Target, a DUF6879 domain-containing protein from Nocardia: MSRRITELQSPEIRSFLTGIRSSWFRLATLQRYDFDSEAEPMREYLRTGRIDNLPDTFLRVISGHAAAGRVLQRVFVVREPLGDYLRFALAAFEQCVEAGEDIRVLPVPAGPWPADLPEGFDYWLFDDTALWSMEFDADDRFVATQELTNPALLAQCRRWRDIAVARSVPLRAYLSRGAAAVGARTSSAPQ

Starting design, a 91-residue minibinder: GELEQMEKFLEAIKGQDEDVEEAVREGIEENKKKGKSEEQLVKDLKEAVKKLDEKGKKKLLRLVKKFFYLEEDDEFPFKLKLAQLFQRVLH

Folding the sequences together gives this model.
């Protein structure tokens, strides 16, 4: 029987993040996430360019795992040109990179989504063996996270992780190319 | 086969979104008239979903992922194939 959690701030979700023994991996496929906690920080960023600090407790979980030699990876599959949410989110997540998380970007320029990666299906792998989906509705709001135990689906999610990681670039490398391109073409960046 | 899983999908999403349900139903019924190849099914579904706006297409994609990935059963290899088919349909 699969477990399903509908509250993002649940202690159980936090225990998954704090309790890993070796690794986490997240595939993020949405171009926008409507989290309540990000609404005001995103608005402030778009107005001023300022990025608020992420919570110290979360950053310390990352740095603690990294100091213990654990592998923390996330791949954001992003359509180009980036929308406002991803510009904000990638800038904010540089703090996670500083703390020791390997956040990576897989850009999809104009054209079809990669046929060998899922679209609209986000998930976590904890310790390469525990699979949890993240379900969002059509307004990009979190609905639930759910443990999935089908061995064939787990194997597919491991393959998708390997594909996504191999094709992605580190977050800082991605942002450096975008900053250089924006600096060279003012008419293409109305913000 | 693919058509049987599509009909199970249509039943599973009943009550979720009338426009999405109608589009999927029309694609299935058109495919029944023309033939049974995978390429024809993709073509018929593409035509039927054209009436959905972008939000409707996002809703369809999320319903597909919910049905084909989140329901744990023995039919996963077929479900994965059909989820990949819908990915092609929506692009």
């Amino acid at each position: 029987m699969s477990r399903r959690i509908t509250e993002l701030q649940s202690p159980e979700i936090r225990s998954f993040l704090t309790g890993i023994r070796s690794s986490w991996f997240r595939l993020a496929t949405l171009q926008r996430y409507d989290f309540d906690s990000e609404a005001e920080p995103m608005r402030e960023y778009l107005r001023t360019g300022r990025i608020d600090n992420l919570p110290d407790t979360f950053l310390r979980v990352i740095s603690g795992h990294a100091a213990a030699g654990r592998v923390l990876q996330r791949v954001f599959v992003v359509r180009e040109p980036l929308g406002d949410y991803l510009r904000f989110a990638l800038a904010a997540f540089e703090q996670c990179v500083e703390a020791g998380e390997d956040i990576r970007v897989l850009p999809v320029p104009a054209g079809p989504w990669p046929a060998d990666l899922p679209e609209g299906f986000d998930y976590w792998l904890f310790d390469d063996t525990a699979l949890w989906s993240m379900e969002f509705d059509a307004d990009d709001r979190f609905v639930a996270t759910q443990e999935l135990t089908n061995p064939a689906l787990l194997a597919q999610c491991r393959r998708w992780r390997d594909i996504a990681v191999a094709r992605s670039v580190p977050l800082r490398a991605y942002l450096s190319r975008g900053a250089a391109a924006v600096g060279a073409r003012t008419s293409s960046a109305p913000q | 086969g693919e058509l049987e899983q599509m009909e199970k999908f249509l039943e599973a999403i009943k009550g979720q979104d009338e426009d999405v349900e109608e589009a999927v139903r029309e694609g299935i019924e058109e495919n029944k008239k023309k033939g049974k190849s995978e390429e024809q099914l993709v073509k018929d579904l593409k035509e039927a979903v054209k009436k959905l706006d972008e939000k409707g297409k996002k809703k369809l994609l999320r319903l597909v992922k919910k049905f084909f990935y989140l329901e744990e059963d023995d039919e996963f290899p077929f479900k994965l194939k059909l989820a990949q088919l819908f990915q092609r349909v929506l692009h």

The binder's fourth helix lay across the target's Glu119 and Phe121 and the stretch from Glu135 to Asp140, meeting several acidic side chains with lysines and an arginine. The following binder loop ran along target residues Leu148 to Leu153. The fifth helix rested on the target's helical Gln156 and Trp160 and reached its loop from Pro114 to Glu119.

All structures and outcomes here were computed, and no experiment supports the predicted rankings. Each mutant was made from the current lead, initially the starting design, and compared with it.

## Mutant 1: L61H and E72L

Pairing L61H in the fourth helix with E72L in the following loop ranked far lower than the start. Binder Leu61 had rested against target Glu119, while binder Glu72 had touched the target's Leu148 and hydrogen-bonded to its Thr149 and Asn150. The mutant could not be placed reliably on the target, so its contacts were unknown, and neither swap could be blamed alone.

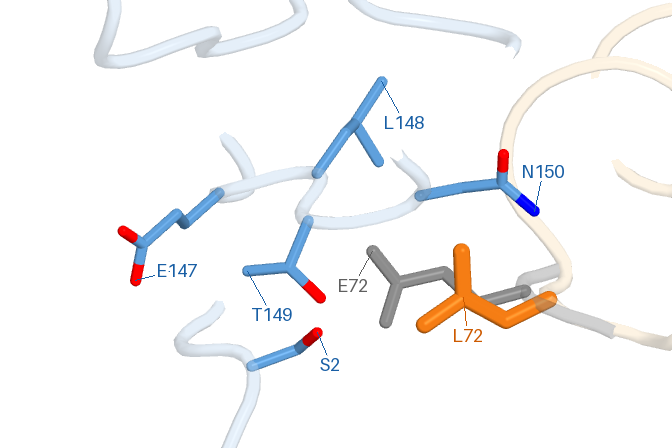
E72L beside target Ser2, Leu148, Thr149 and Asn150, with the old side chain gray, the new one orange and target residues blue. Here and below, any dashes link polar atoms that lie close in one sampled model; the discussion ignores those that don't recur across predictions.

## Mutant 2: E72D and Q87R

E72D in the loop and Q87R in the fifth helix came out far behind in the prediction, with no dependable model of the complex. Binder Gln87 had hydrogen-bonded to the backbone of target Pro114, Leu117 and Glu119. Arginine may have fitted that loop poorly, or the shorter aspartate may have fallen short of target Thr149 and Asn150.

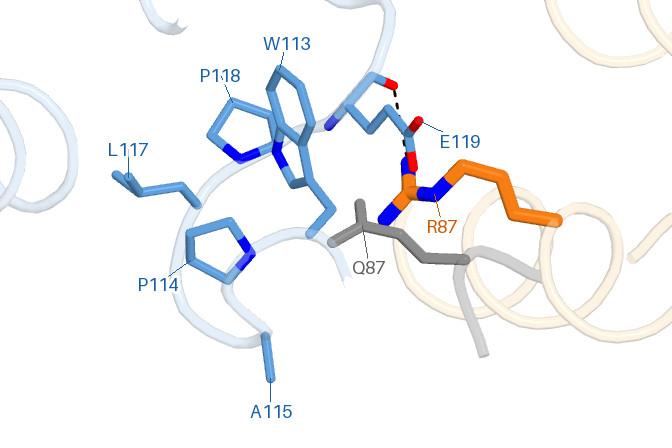
Q87R with target Trp113, Pro114, Leu117, Pro118 and Glu119.

## Mutant 3: L61H

With L61H alone, predicted binding was essentially unchanged, and the start remained the lead. Histidine kept the contact with target Glu119 and added a hydrogen bond to its backbone, while binder Lys55 lost its salt bridge to target Asp139. This suggested that the drop in mutant 1 had come from E72L or from the combination.

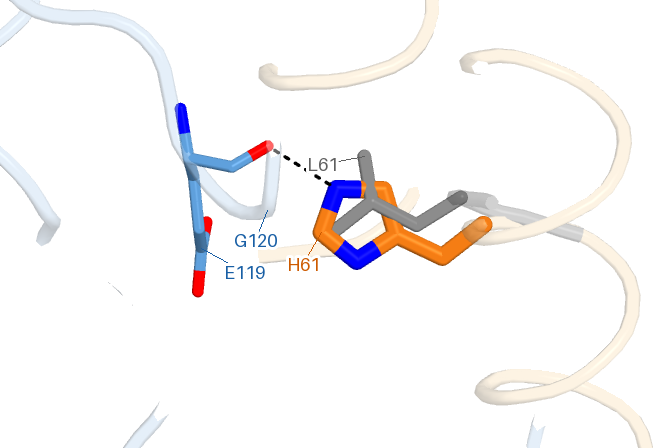
L61H next to target Glu119 and Gly120.

## Mutant 4: F68V

The fourth-helix swap F68V ranked far higher and became the current lead. Neither phenylalanine nor valine kept up any contact with the target, so the contacts at this position did not explain the gain. The smaller side chain may have let the binder's helices settle into a more suitable arrangement.

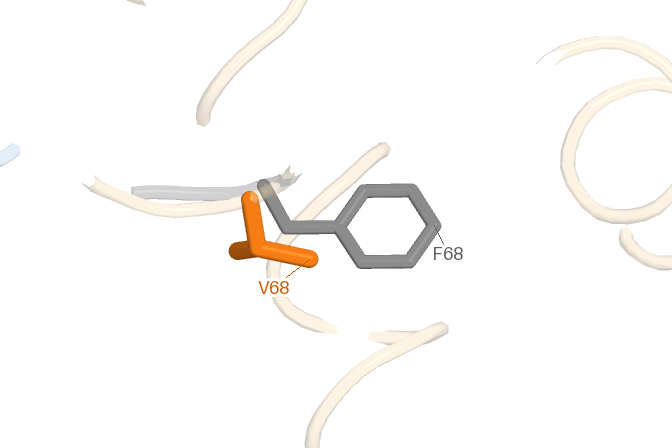
F68V, with no target residue near enough to be drawn.

## Mutant 5: L70Y and F76L

L70Y in the fourth helix and F76L in the loop ranked level with the current lead and were not kept. Binder Leu70 had touched the target's Glu135 and Leu148. Tyrosine kept the former, reached target Phe121 and hydrogen-bonded to target Ser133. The smaller leucine at binder position 76 held on to target Ala152 and Leu153 but lost Gln156. Nearby polar contacts also shifted, with binder Arg62 trading its salt bridge to target Asp140 for one to Glu135, so gains and losses may have cancelled.

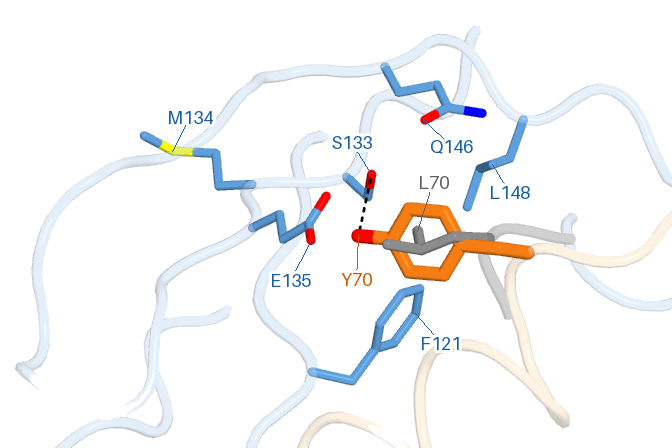
L70Y among target Phe121, Ser133, Glu135, Gln146 and Leu148.

## Mutant 6: L61Y and D73L

The helix swap L61Y and the loop swap D73L together sharply reduced predicted binding. In the lead, binder Leu61 had touched target Glu119, and the backbone of binder Asp73 had hydrogen-bonded to target Asn150. No trustworthy placement emerged for the mutant. Aspartate often stabilizes turns, so its loss may have reshaped the loop, although the bulky tyrosine could equally have been responsible.

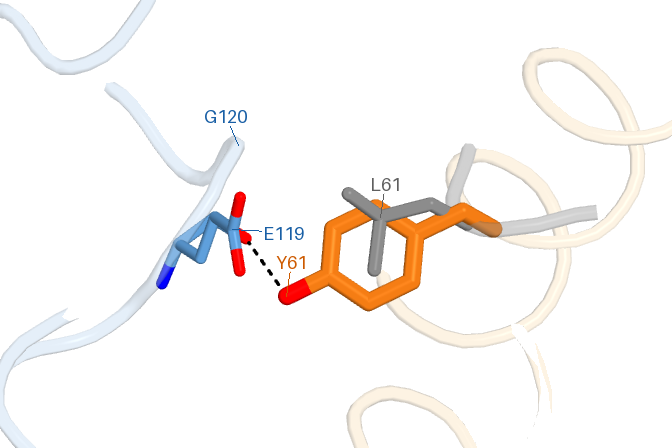
L61Y beside target Glu119 and Gly120.

## Mutant 7: R62W

R62W, in the fourth helix, came out about even and was set aside. Arginine had touched the target's Leu30 and Asp137, hydrogen-bonded to the backbone of its Phe136 and Asp137, and formed a salt bridge with its Asp140. Tryptophan retained only the Phe136 bond and the packing against Asp137. The positive charge therefore appeared dispensable, despite the acidic surroundings.

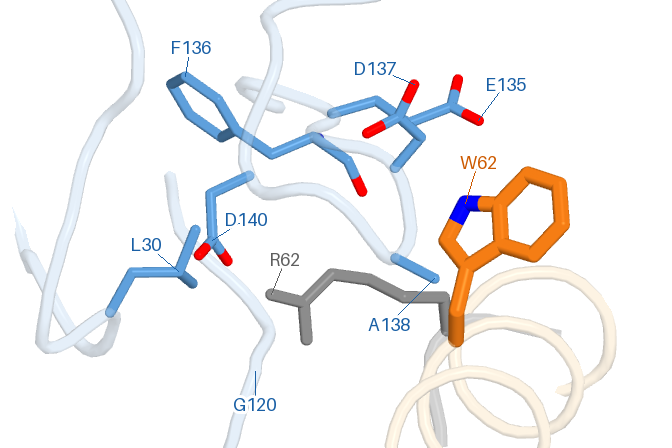
R62W with target Leu30, Phe136, Asp137 and Asp140.

## Mutant 8: D73R and H91W

Combining D73R in the loop with H91W at the binder's C terminus ranked lower. The backbone hydrogen bond from binder position 73 to target Asn150 dwindled to a glancing contact. Tryptophan covered target Gly111 as well as Pro112, which histidine had already touched. A disturbed binder loop was a plausible cause, but the pair did not separate the two swaps.

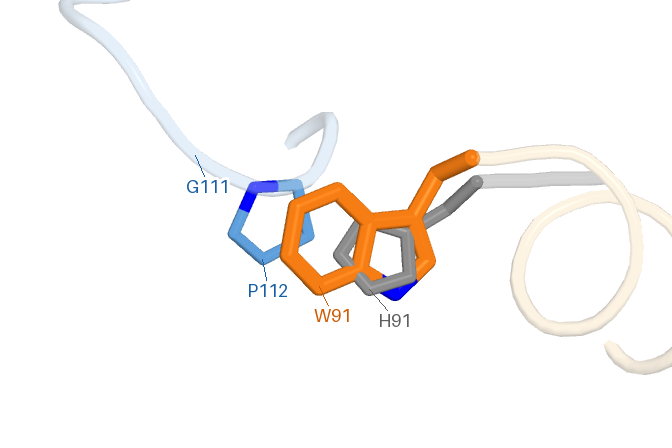
H91W against target Gly111 and Pro112.

## Mutant 9: H91V

H91V left predicted binding about where it was and was not carried forward. Valine rested on target Pro112 as histidine had, and binder Glu72 gained a hydrogen bond to target Thr149. A small nonpolar side chain seemed sufficient against the proline ring.

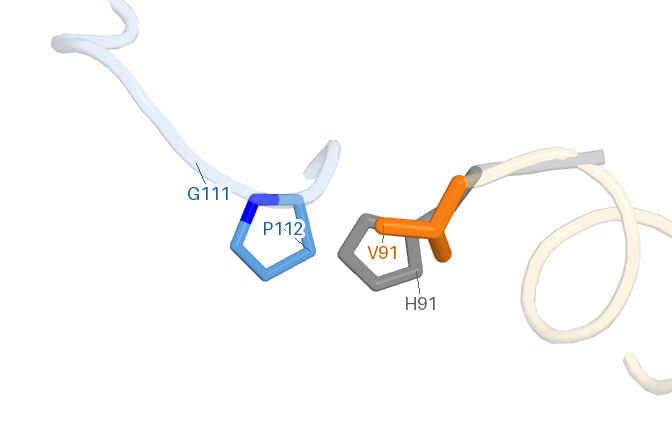
H91V against target Gly111 and Pro112.

## Mutant 10: K66R and F78E

K66R in the fourth helix and F78E in the fifth came out ahead in the prediction, and both joined F68V in the current lead. Lysine had only grazed target Glu135, whereas arginine formed a salt bridge with it, despite lying near the target's like-charged Arg4. Binder Glu72 also gained a hydrogen bond to target Thr149. Binder position 78 had no lasting target contact before or after. Arginine's longer reach may have helped, or glutamate may have suited the binder's own fold, so neither swap could take the credit alone.

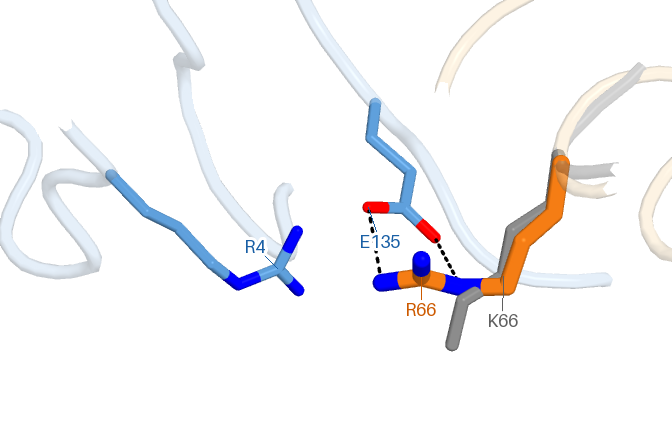
K66R near target Arg4 and Glu135.

## Mutant 11: K65V

K65V, in the fourth helix, improved predicted binding and was carried into the current lead. Valine gave up lysine's hydrogen bond to the backbone of target Gly120 but stayed against Gly120 and Phe121. New contacts appeared between binder Leu61 and target Gly120, binder Leu70 and target Phe121, and binder Gln87 and target Trp113. A compact nonpolar side chain probably let the helix sit more snugly on this glycine and aromatic ring.

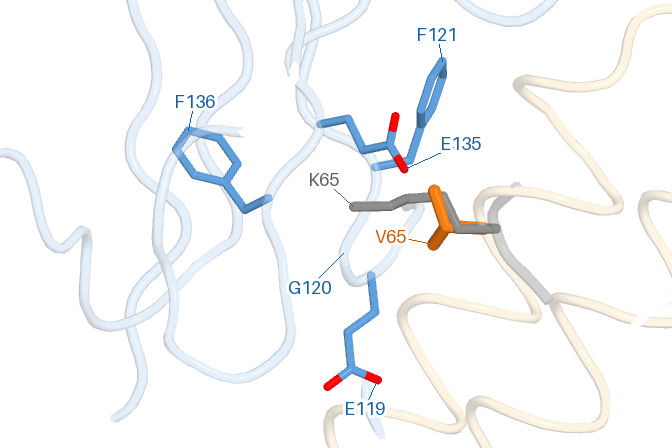
K65V with target Glu119, Gly120 and Phe121.

## Mutant 12: K58M

The fourth-helix swap K58M ranked about the same, leaving the lead in place. Methionine preserved the contact with target Ala138 but could not replace lysine's salt bridge to target Asp140. That ion pair apparently contributed little, as is common on protein surfaces.

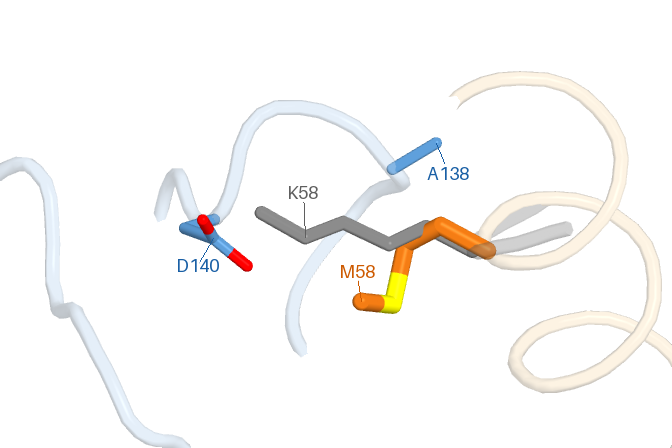
K58M beside target Ala138 and Asp140.

## Mutant 13: K55H and R66T

With K55H and R66T, both in the fourth helix, predicted binding was effectively unchanged, and neither was kept. Histidine replaced lysine's salt bridge to target Asp139 with a hydrogen bond. Threonine lost the bridge to target Glu135 but also removed a positive charge from beside target Arg4. Binder Arg62 made new contacts with target Gly120 and Ala138, perhaps compensating. The result cautioned against attributing the gain in mutant 10 simply to a salt bridge.

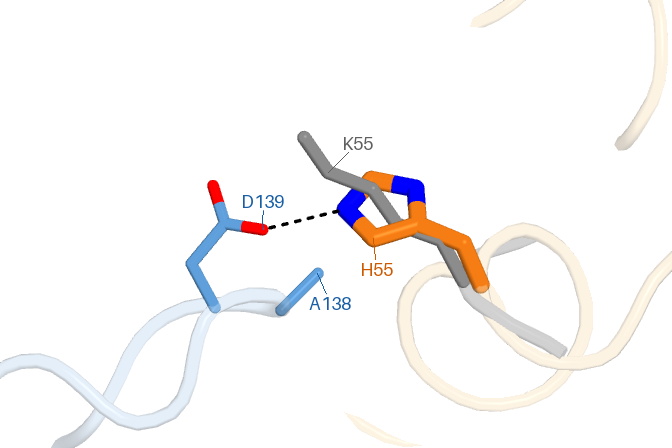
K55H beside target Ala138 and Asp139.

## Mutant 14: E72L

E72L by itself came out level with the current lead and was not adopted. Glutamate had hydrogen-bonded to target Ser2, Thr149 and Asn150, whereas leucine merely leaned on Asn150. Both swaps of mutant 1 had thus been tolerated singly, though on different leads. Either they were harmful only together, or the intervening swaps had made the interface less dependent on these hydrogen bonds.

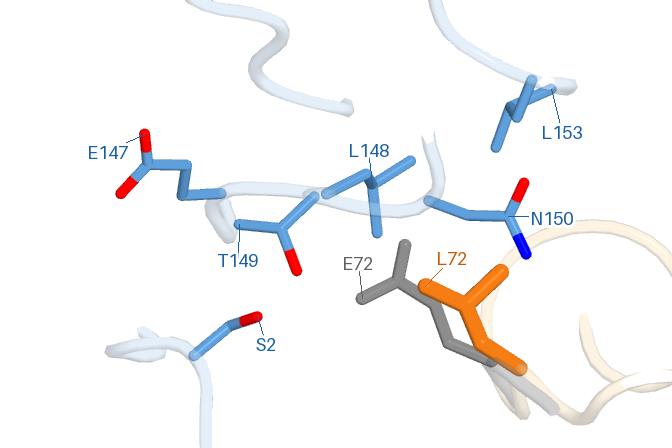
E72L with target Ser2, Leu148, Thr149, Asn150 and Leu153.

## Mutant 15: F76L

The loop swap F76L made no appreciable difference to the ranking, and the lead stood. As in mutant 5, leucine covered target Ala152 and Leu153 without reaching Gln156, which here also lost contact with binder Leu80. This nonpolar patch on the target helix did not seem to require an aromatic ring.

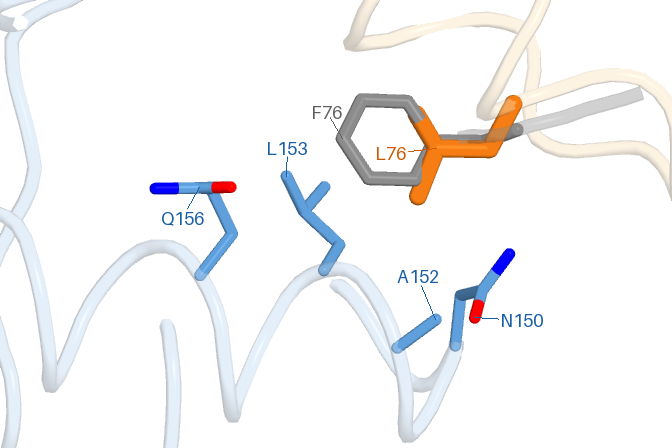
F76L facing target Ala152, Leu153 and Gln156.

## Mutant 16: K59I and R62I

K59I and R62I, both in the fourth helix, ranked on a par with the current lead and were left out. Binder Ile59 only brushed target Ala138, against which lysine had packed. Binder Ile62 lay on target Asp137 and Ala138, without arginine's hydrogen bonds or salt bridge. Together with R62W, this suggested that covering the target loop was enough at position 62.

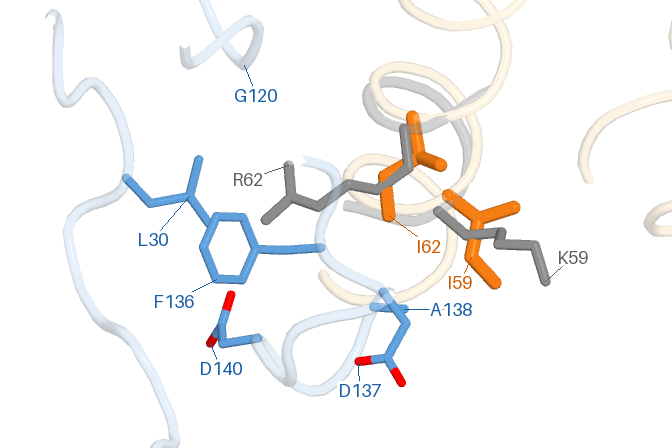
R62I and K59I with target Leu30, Phe136, Asp137, Ala138 and Asp140.

## The final design and the target's preferences

The best design overall was mutant 11, which carried K65V, K66R, F68V and F78E. It ranked far higher than the start and had a confidently predicted interface.

Final sequence: GELEQMEKFLEAIKGQDEDVEEAVREGIEENKKKGKSEEQLVKDLKEAVKKLDEKGKKKLLRLVVRFVYLEEDDEFPEKLKLAQLFQRVLH

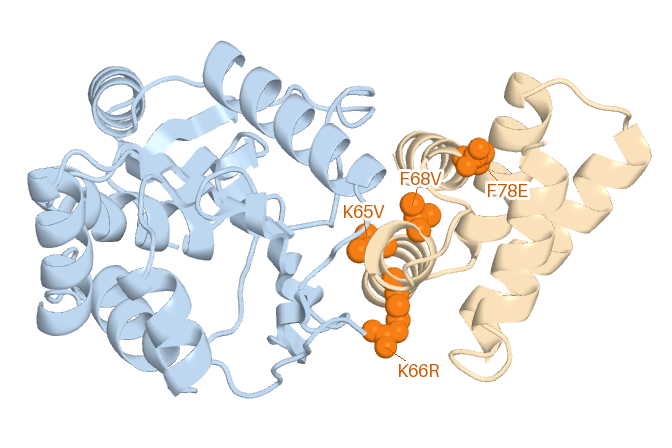
The final complex, with the target pale blue, the binder pale orange and the side chains of K65V, K66R, F68V and F78E as orange spheres.

The predictions favored close, largely nonpolar packing over the target's Gly120 and Phe121, supplied by binder Leu61, Val65, Tyr69 and Leu70. The clearest single gains came from valine at binder position 65 and, especially, at position 68, which had no persistent target contact. Binder Arg66 and Glu78 were favored as a pair. Binder Tyr69, Phe76 and Leu80 covered the target helix from Ala152 to Trp160. Leucine served equally well at 76, while 69 and 80 were never varied.

Basic side chains at binder positions 55, 58, 62 and 66 complemented the target's Glu135, Asp139 and Asp140, yet each could be replaced without a predicted penalty, although they were never all removed at once. The predictions favored keeping binder Asp73, whose backbone bonded to target Asn150, and binder Gln87, whose amide suited the backbone of target Leu117 and Glu119. Every mutant that altered either ranked lower, though always alongside a second swap. The pattern to avoid was a change at binder loop position 72 or 73 combined with another interface swap, which came out behind in the prediction each time.